# Side-chain replacements in a minibinder against an RCK domain

The target was a bacterial RCK N-terminal domain-containing protein.

Target sequence: MKSLIIGSSNNLKKISELLIEKIDDLFFLNSEQFKFSSWAALNRDNVTFYNGEAKEIDTLLKAGLEDSDIIIIDMGDDAESLFVAQKCNINLSNAIFIILEDMSISDIFEDLGFIILDSSNLTLDKVVKYIEKFK

Starting minibinder: SERRIYELKKAIAKLLDFASKEAKIEEDKKKAEEHMKEYVDAARKEDEEGLEKLAKKVSKLLKDMALRAAQ

Folding the sequences together gives this model.
């Protein structure tokens, strides 16, 4: 099972630290300016780090979008997260999770097929439940 | 309700701001401007139903922009 993690938020780091023991391959994609040294605990044999612009499809493809079973997005801005999620929505066989700052219109994002995680009350049950379905 | 209207105004404004800055082609820029005019009118009238529909329209614009940028 492969996971693609897009963004650099502290919430995303926390989720990734829990997922690293449950996923075969973990791929990170962050901006060109992001320094992965702050995430040193995630620098393990099954982890790959890419820098690039997540709004560009070529960057997403190079980061392994087509082979990813799970995609988790937190751009720090809900509109940008939605935009990146739309670009990632190229296969029906994967799950796209968005960490959302403003839950007031989460229903609209869910109607688009995305699984929404609340940034201010983050729980990992949805992600873990999805992973357990594949075992 | 007044809370829902407040929340919709805030969320739609952020989506429109992103769409306006991200639009690359004239068609998308024009749609973002049209949605902005619709937003100003619906927000001033406190039109909850209009704001609900507009949130969906702006989300569709962002989807169309995301898929088109693959070109």
């Amino acid at each position: 099972m492969k996971s693609l993690i897009i963004g650099s938020s502290n919430n995303l780091k926390k989720i990734s630290e829990l997922l690293i023991e449950k996923i075969d391959d973990l791929f990170f994609l962050n901006s060109e300016q992001f320094k992965f040294s702050s995430w040193a605990a995630l620098n393990r044999d099954n982890v790959t780090f890419y820098n690039g612009e997540a709004k560009e499809i070529d960057t997403l493809l190079k980061a392994g979008l087509e082979d990813s079973d799970i995609i988790i997005i937190d751009m720090g801005d809900d509109a940008e997260s939605l935009f990146v999620a739309q670009k990632c929505n190229i296969n029906l066989s994967n799950a796209i999770f968005i960490i959302l700052e403003d839950m007031s219109i989460s229903d609209i994002f869910e109607d688009l097929g995305f699984i929404i995680l609340d940034s201010s009350n983050l729980t990992l049950d949805k992600v873990v439940k999805y992973i357990e379905k594949f075992k | 309700s007044e809370r829902r209207i407040y929340e919709l105004k805030k969320a739609i404004a952020k989506l429109l701001d992103f769409a306006s800055k991200e639009a690359k082609i004239e068609e998308d820029k024009k749609k973002a401007e049209e949605h902005m005019k619709e937003y100003v009118d619906a927000a001033r009238k406190e039109d909850e139903e209009g704001l609900e529909k507009l949130a969906k329209k702006v989300s569709k614009l962002l989807k169309d922009m995301a898929l088109r940028a693959a070109q």

All structures, and all gains, losses and ties in binding, were computed rather than measured.

## The surface around target Phe83 and Gln86

The first variant, Leu15Tyr/Ala55Met, held predicted binding steady against the starting design. On binder helix 1, Leu15 had touched target Ala79, whereas the tyrosine reached target Leu82, Phe83 and Gln86 and hydrogen-bonded to the Leu82 backbone. On helix 3, Met55 reached target Phe109. The binder shifted and gave up other contacts, perhaps cancelling those gains, and the starting design remained the parent sequence.

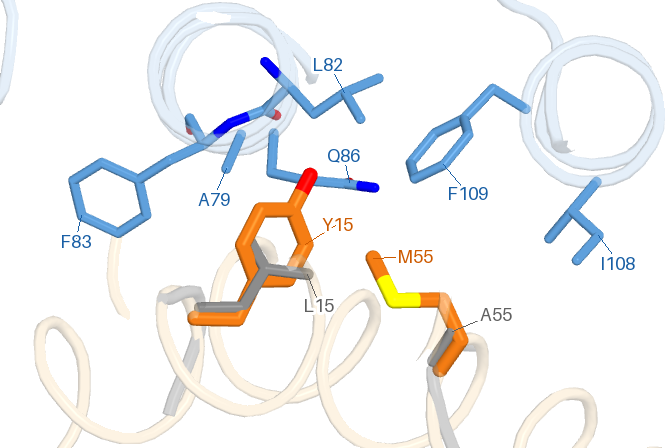
Leu15Tyr/Ala55Met near target Leu82, Phe83 and Phe109, with the old binder overlaid on the new pose, old side chains gray, new ones orange and target residues blue. These views use one predicted model apiece and draw its polar contacts as dashes; the description keeps to bonds found in a majority of the models.

Introducing Ala55Ile/Ala69Tyr greatly loosened the modelled grip. These helix 3 alanines had only grazed target Ile108 and Lys87, respectively, and with both enlarged the binder could not be placed reliably. Crowding was one possibility, but neither replacement was tested alone.

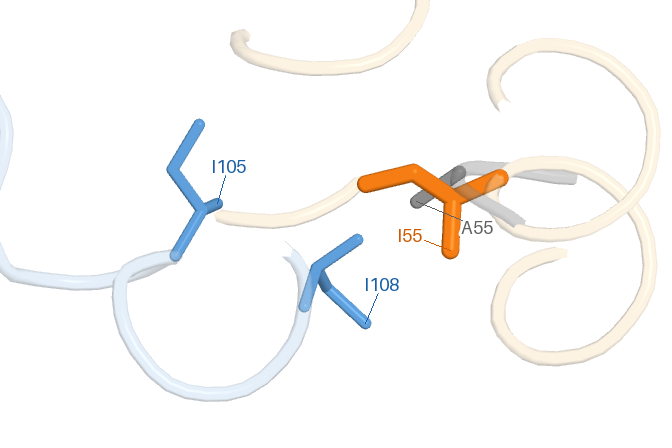
Ala55Ile beside target Ile105 and Ile108.

Phe18Tyr seemed to hurt predicted binding. Both rings, projecting from helix 1, lay against target Ala79, Glu80 and Phe83, so the contacts did not explain the cost of the added hydroxyl.

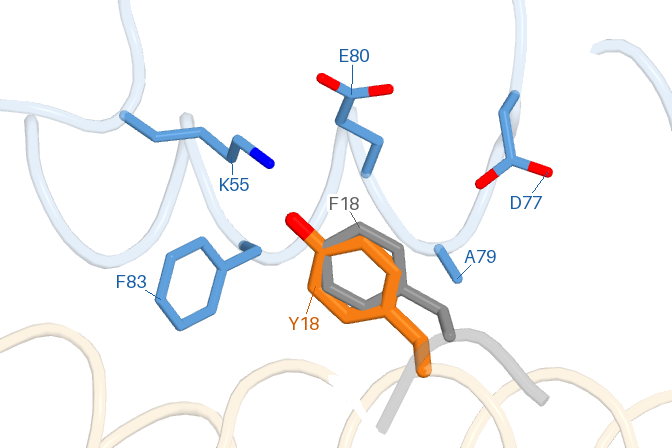
Phe18Tyr among target Lys55, Ala79, Glu80 and Phe83.

For Lys56Tyr/Lys63Tyr, the prediction was a large loss of affinity. On helix 3, Lys56 had lacked a steady partner and Lys63 had leaned on target Gln86. The variant had no dependable binding mode. Removing two positive charges may have been costly against this acidic target, though the added rings could also have been responsible.

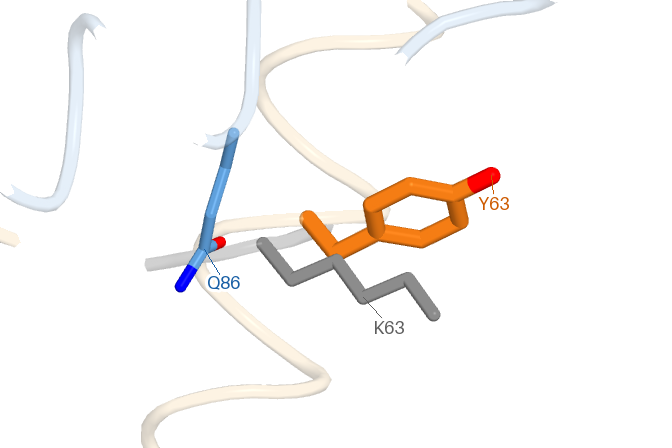
Lys63Tyr next to target Gln86.

With Ala66His/Leu67Ser, computed binding deteriorated. Near the end of helix 3, Ala66 had nestled against target Phe83 and Gln86, its backbone hydrogen-bonded to Lys87. Histidine kept Phe83 and a bond to Lys87 but lost Gln86, while Ser67 only skimmed target Asn89 and Ile90. The binder shifted, separating its Ala11 and Leu15 from their nonpolar partners, which may have contributed.

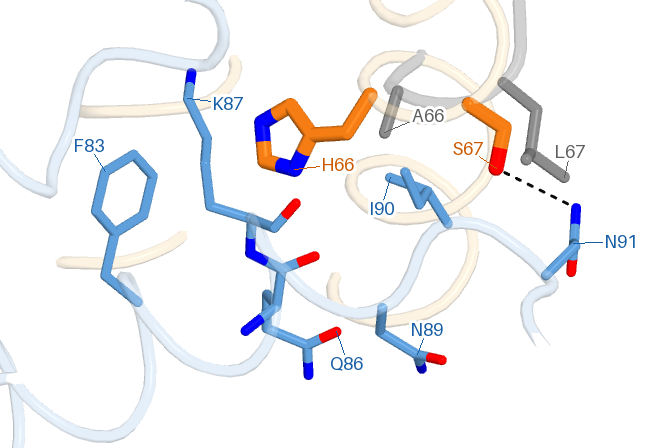
Ala66His/Leu67Ser near target Phe83, Lys87 and Ile90, with the old binder superimposed on the new pose.

Putting Phe18Glu into the parent sequence greatly tightened the predicted grip. The glutamate still touched target Phe83 and formed a salt bridge with target Lys55, which neither aromatic residue could do. The binder also moved, bringing its Arg3 into a salt bridge with target Asp102 and its Arg4 against Ile108. The Arg3 bridge had appeared in earlier variants without a net benefit, so the Lys55 pairing was the likelier explanation. This variant became the parent sequence.

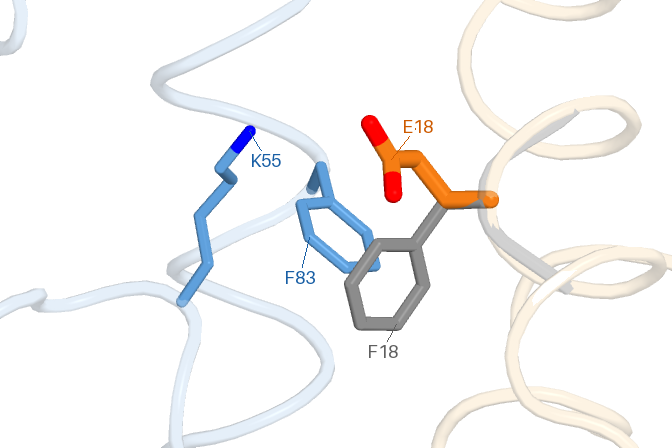
Phe18Glu with target Lys55 and Phe83, the old binder superimposed on the new pose.

Glu18Arg/Ala66Met appeared to damage modelled binding severely, and no convincing complex emerged. Arginine removed the salt bridge and would have faced target Lys55 with a like charge, a plausible cause. The methionine, however, also added bulk where binder Ala66 had met target Lys87.

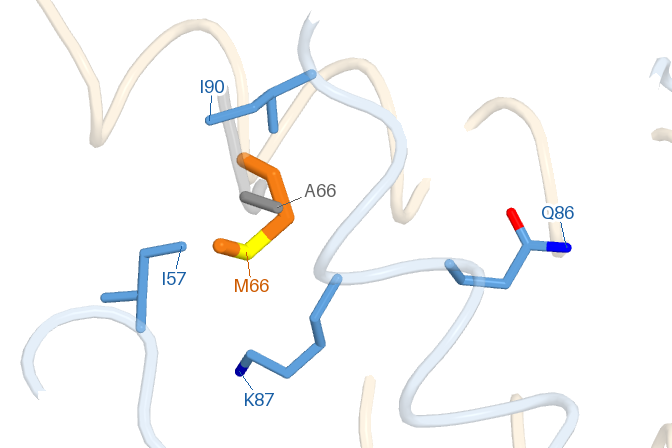
Ala66Met amid target Ile57, Gln86, Lys87 and Ile90.

## The target loop from Asp102 to Ile105

The predicted result of Arg4His/Leu67Ile was a steep drop in affinity. Early in helix 1, histidine preserved Arg4's hydrogen bond to the target Ser104 backbone and touched Ile105, but lost the salt bridge to Asp107 and the contact with Ile108. Binder residue 67 met target Ile90 either way, so suspicion fell on the loss of arginine's reach and charge.

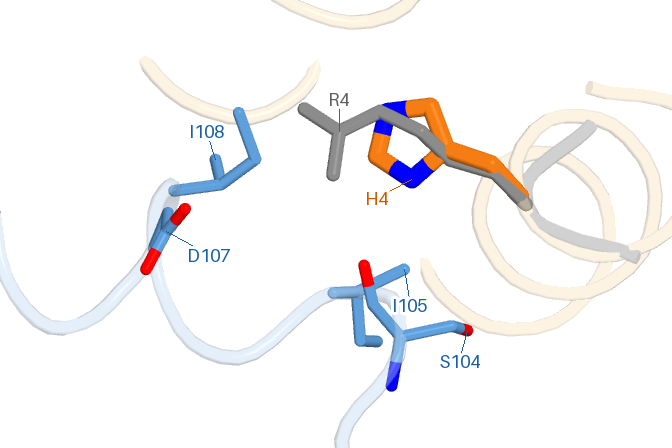
Arg4His alongside target Ser104, Ile105, Asp107 and Ile108.

With Glu7Ile/Leu62Arg, computed binding fell far below that of the parent sequence. Binder Glu7 had sat uncomfortably near target Asp78 and Asp102, while Leu62, on helix 3, had rested against target Phe83 and Gln86. No trustworthy placement was found. Forcing a charge into the leucine's position may have overwhelmed any relief of repulsion.

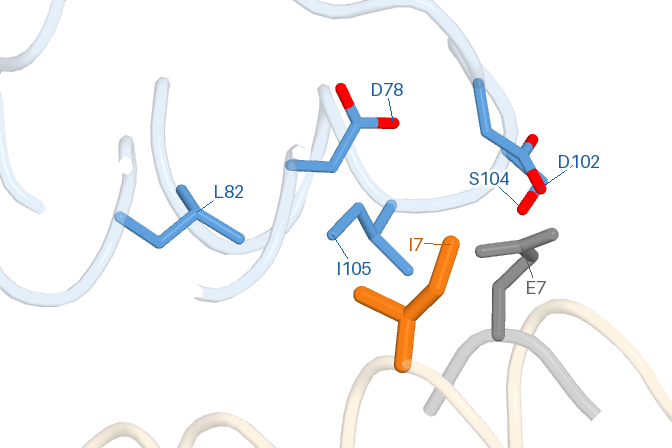
Glu7Ile near target Asp78, Asp102 and Ile105.

## Along the target stretch from Asp78 to Asn89

Adding Lys14Tyr/Ser59Ala strengthened the modelled hold. On helix 1, Lys14 had formed a salt bridge with target Glu80 but also lay near the like charge of target Lys55. Tyrosine gave up both interactions, stayed against Ala79 and Glu80, and extended to Phe83. On helix 3, Ala59 kept serine's contact with target Gln86, gained a backbone hydrogen bond to it and touched Leu112. Either replacement could have helped, and both were carried forward.

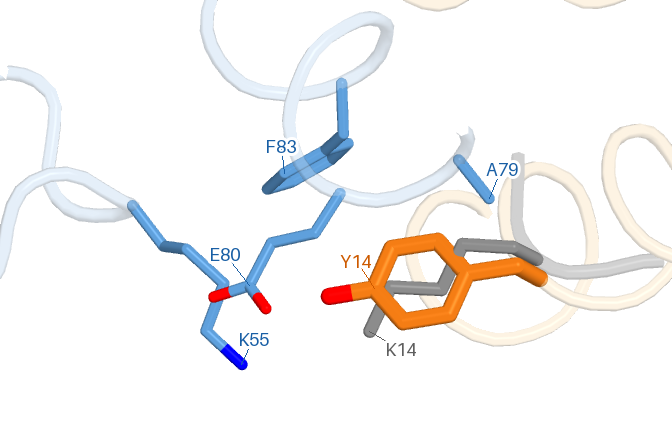
Lys14Tyr among target Lys55, Ala79, Glu80 and Phe83.

Lys63Asp looked very harmful to predicted binding. The long helix 3 lysine had lain along target Gln86 and Asn89. Aspartate hydrogen-bonded to Asn89 but no longer reached Gln86, and binder Ala59 lost its backbone bond to that glutamine. The new bond apparently could not make up for a shorter side chain of opposite charge.

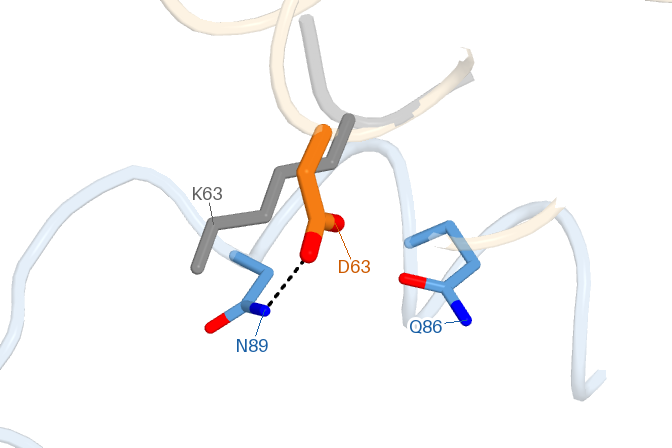
Lys63Asp beside target Gln86 and Asn89.

For Glu7His/Ala11Val, the calculation gave a gain of affinity. Histidine removed a negative charge from beside target Asp78 and Asp102, and hydrogen-bonded to Asp78. One turn along helix 1, Ala11 had scarcely reached the target, whereas valine fitted against its Ala79, Leu82 and Ile105. Less repulsion and fuller hydrophobic contact were both plausible contributors, and the pair entered the parent sequence together.

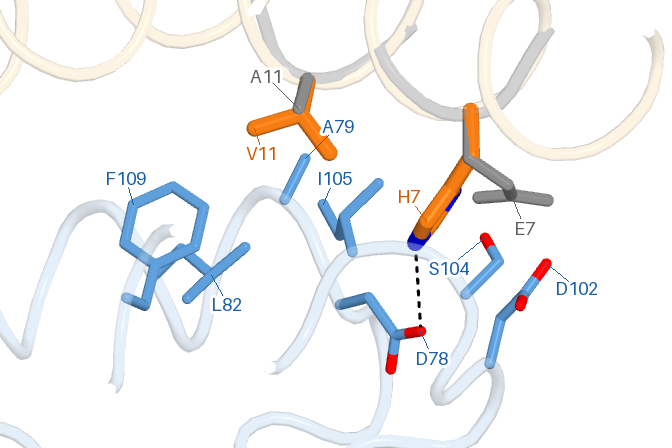
Glu7His/Ala11Val with target Asp78, Ala79, Leu82, Asp102 and Ile105.

## The target helix bearing Asp107 and Asp111

With Lys56Ile, predicted binding stayed level. In the parent sequence, this helix 3 lysine touched target Ile108 and Leu112 and formed a salt bridge with Asp111. Isoleucine retained only Leu112, suggesting that the bridge was worth little, as is common for charge pairs exposed to water. The replacement was not kept.

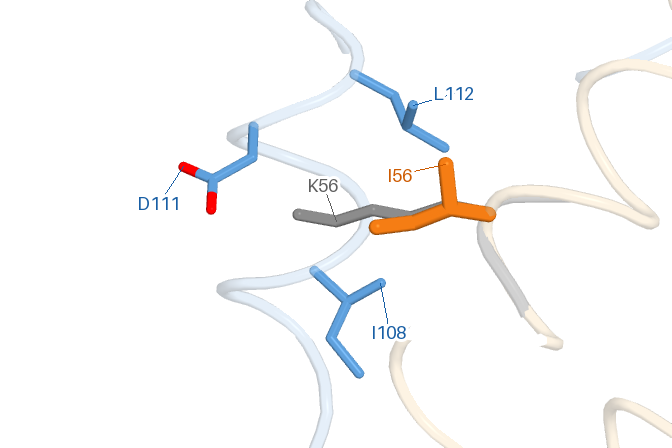
Lys56Ile near target Ile108, Asp111 and Leu112.

Placing Glu52Arg on helix 3 left the modelled grip essentially unchanged. The arginine stayed against target Ile108 and gained a salt bridge to Asp107, but binder Arg4 lost its contacts with those same residues. One arginine seemed simply to stand in for the other, and the parent sequence kept Glu52.

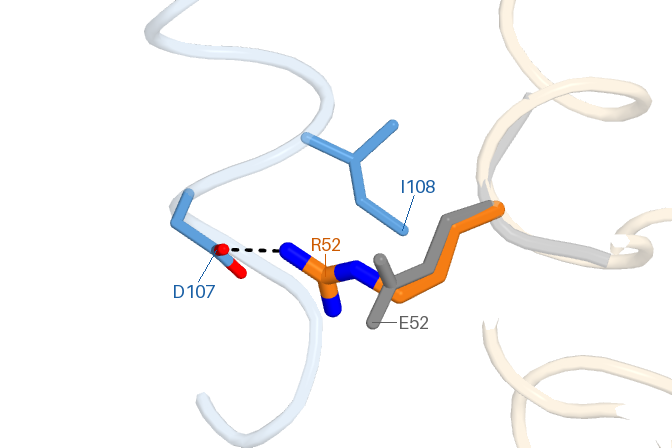
Glu52Arg beside target Asp107 and Ile108.

## The nonpolar surface from target Phe83 to Ile108

Tyr14Met/Leu62Ala appeared to weaken computed binding greatly. Methionine remained against target Ala79 and Glu80 but lacked the tyrosine's contact with Phe83 and the hydrogen bond it had by then formed with target Lys55. Binder Ala62 still touched Phe83 but lost Gln86. Both replacements reduced the cover around Phe83, a reasonable explanation, although their shares could not be separated.

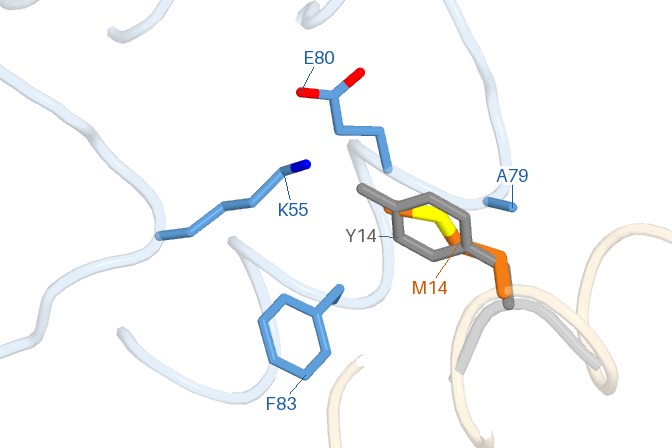
Tyr14Met among target Lys55, Ala79, Glu80 and Phe83.

The prediction for Leu15Phe was no real change in affinity. Where the helix 1 leucine had met only target Phe83, the ring also reached Leu82 and Phe109. Meanwhile, binder Lys56 parted from target Leu112 and binder Leu62 from Gln86, so the larger residue may merely have redistributed contact. Leu15 was retained.

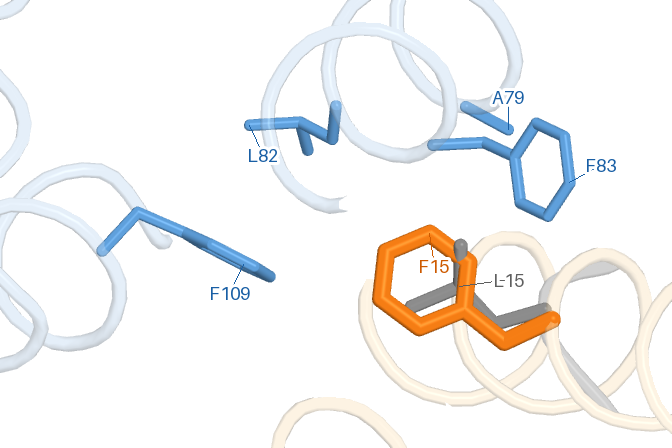
Leu15Phe with target Ala79, Leu82, Phe83 and Phe109.

With Arg3Ser/Ala55Glu, expected binding declined. At the start of helix 1, serine lost Arg3's salt bridge to target Asp102 and its contact with Ser104. On helix 3, Glu55 pressed against target Ile108, which alanine had only brushed, and binder Glu52 ended up near the like charge of target Asp107. Both replacements made the binder more negative opposite an acidic patch, which probably accounted for the decline.

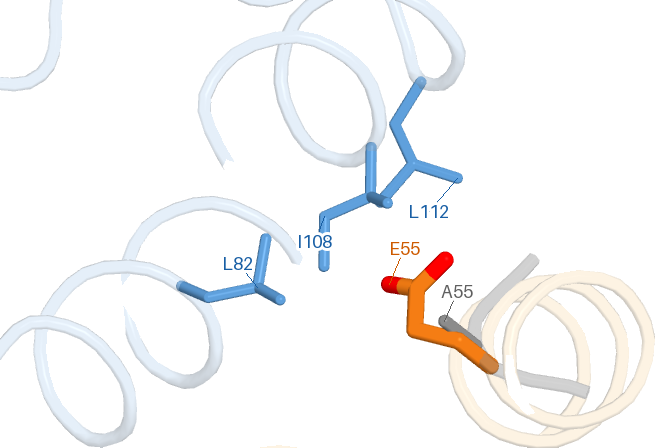
Ala55Glu near target Leu82, Ile108 and Leu112.

## The whole interface

The best design carried Glu7His/Ala11Val/Lys14Tyr/Phe18Glu/Ser59Ala. Its interface was modelled with confidence, and its predicted binding was far better than that of the starting minibinder.

Final sequence: SERRIYHLKKVIAYLLDEASKEAKIEEDKKKAEEHMKEYVDAARKEDEEGLEKLAKKVAKLLKDMALRAAQ

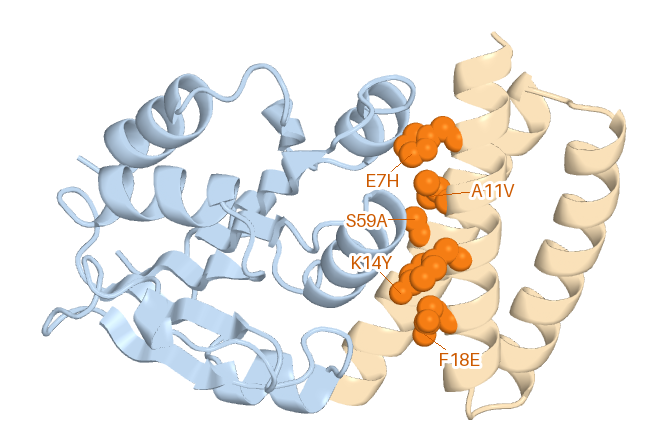
The final complex, with the target pale blue, the binder pale orange and the side chains that differ from the start as orange spheres.

The predictions favored a helix 1 that matched the target's chemistry patch by patch. The clearest case, isolated by a single replacement, was glutamate at binder position 18, opposite target Lys55. Paired replacements supported arginines at 3 and 4 for target Asp102 and Asp107, a hydrogen-bonding histidine at 7 for Asp78, a compact hydrophobic residue at 11 for Ala79, Leu82 and Ile105, and tyrosine at 14 beside Phe83.

On helix 3, they favored lysine over aspartate at 63 and, less directly, leucine at 62 and alanine at 59 and 66, along target Phe83, Gln86 and Lys87. Binder positions 15, 52 and 56 each tolerated a replacement without benefit, even when it brought new contacts.

The predictions argued against added negative charge opposite the target's aspartates, positive charge near its Lys55, and trimming binder residues 14 and 62 together. Added bulk toward the end of helix 3 also fared poorly, though it was always tested alongside another replacement.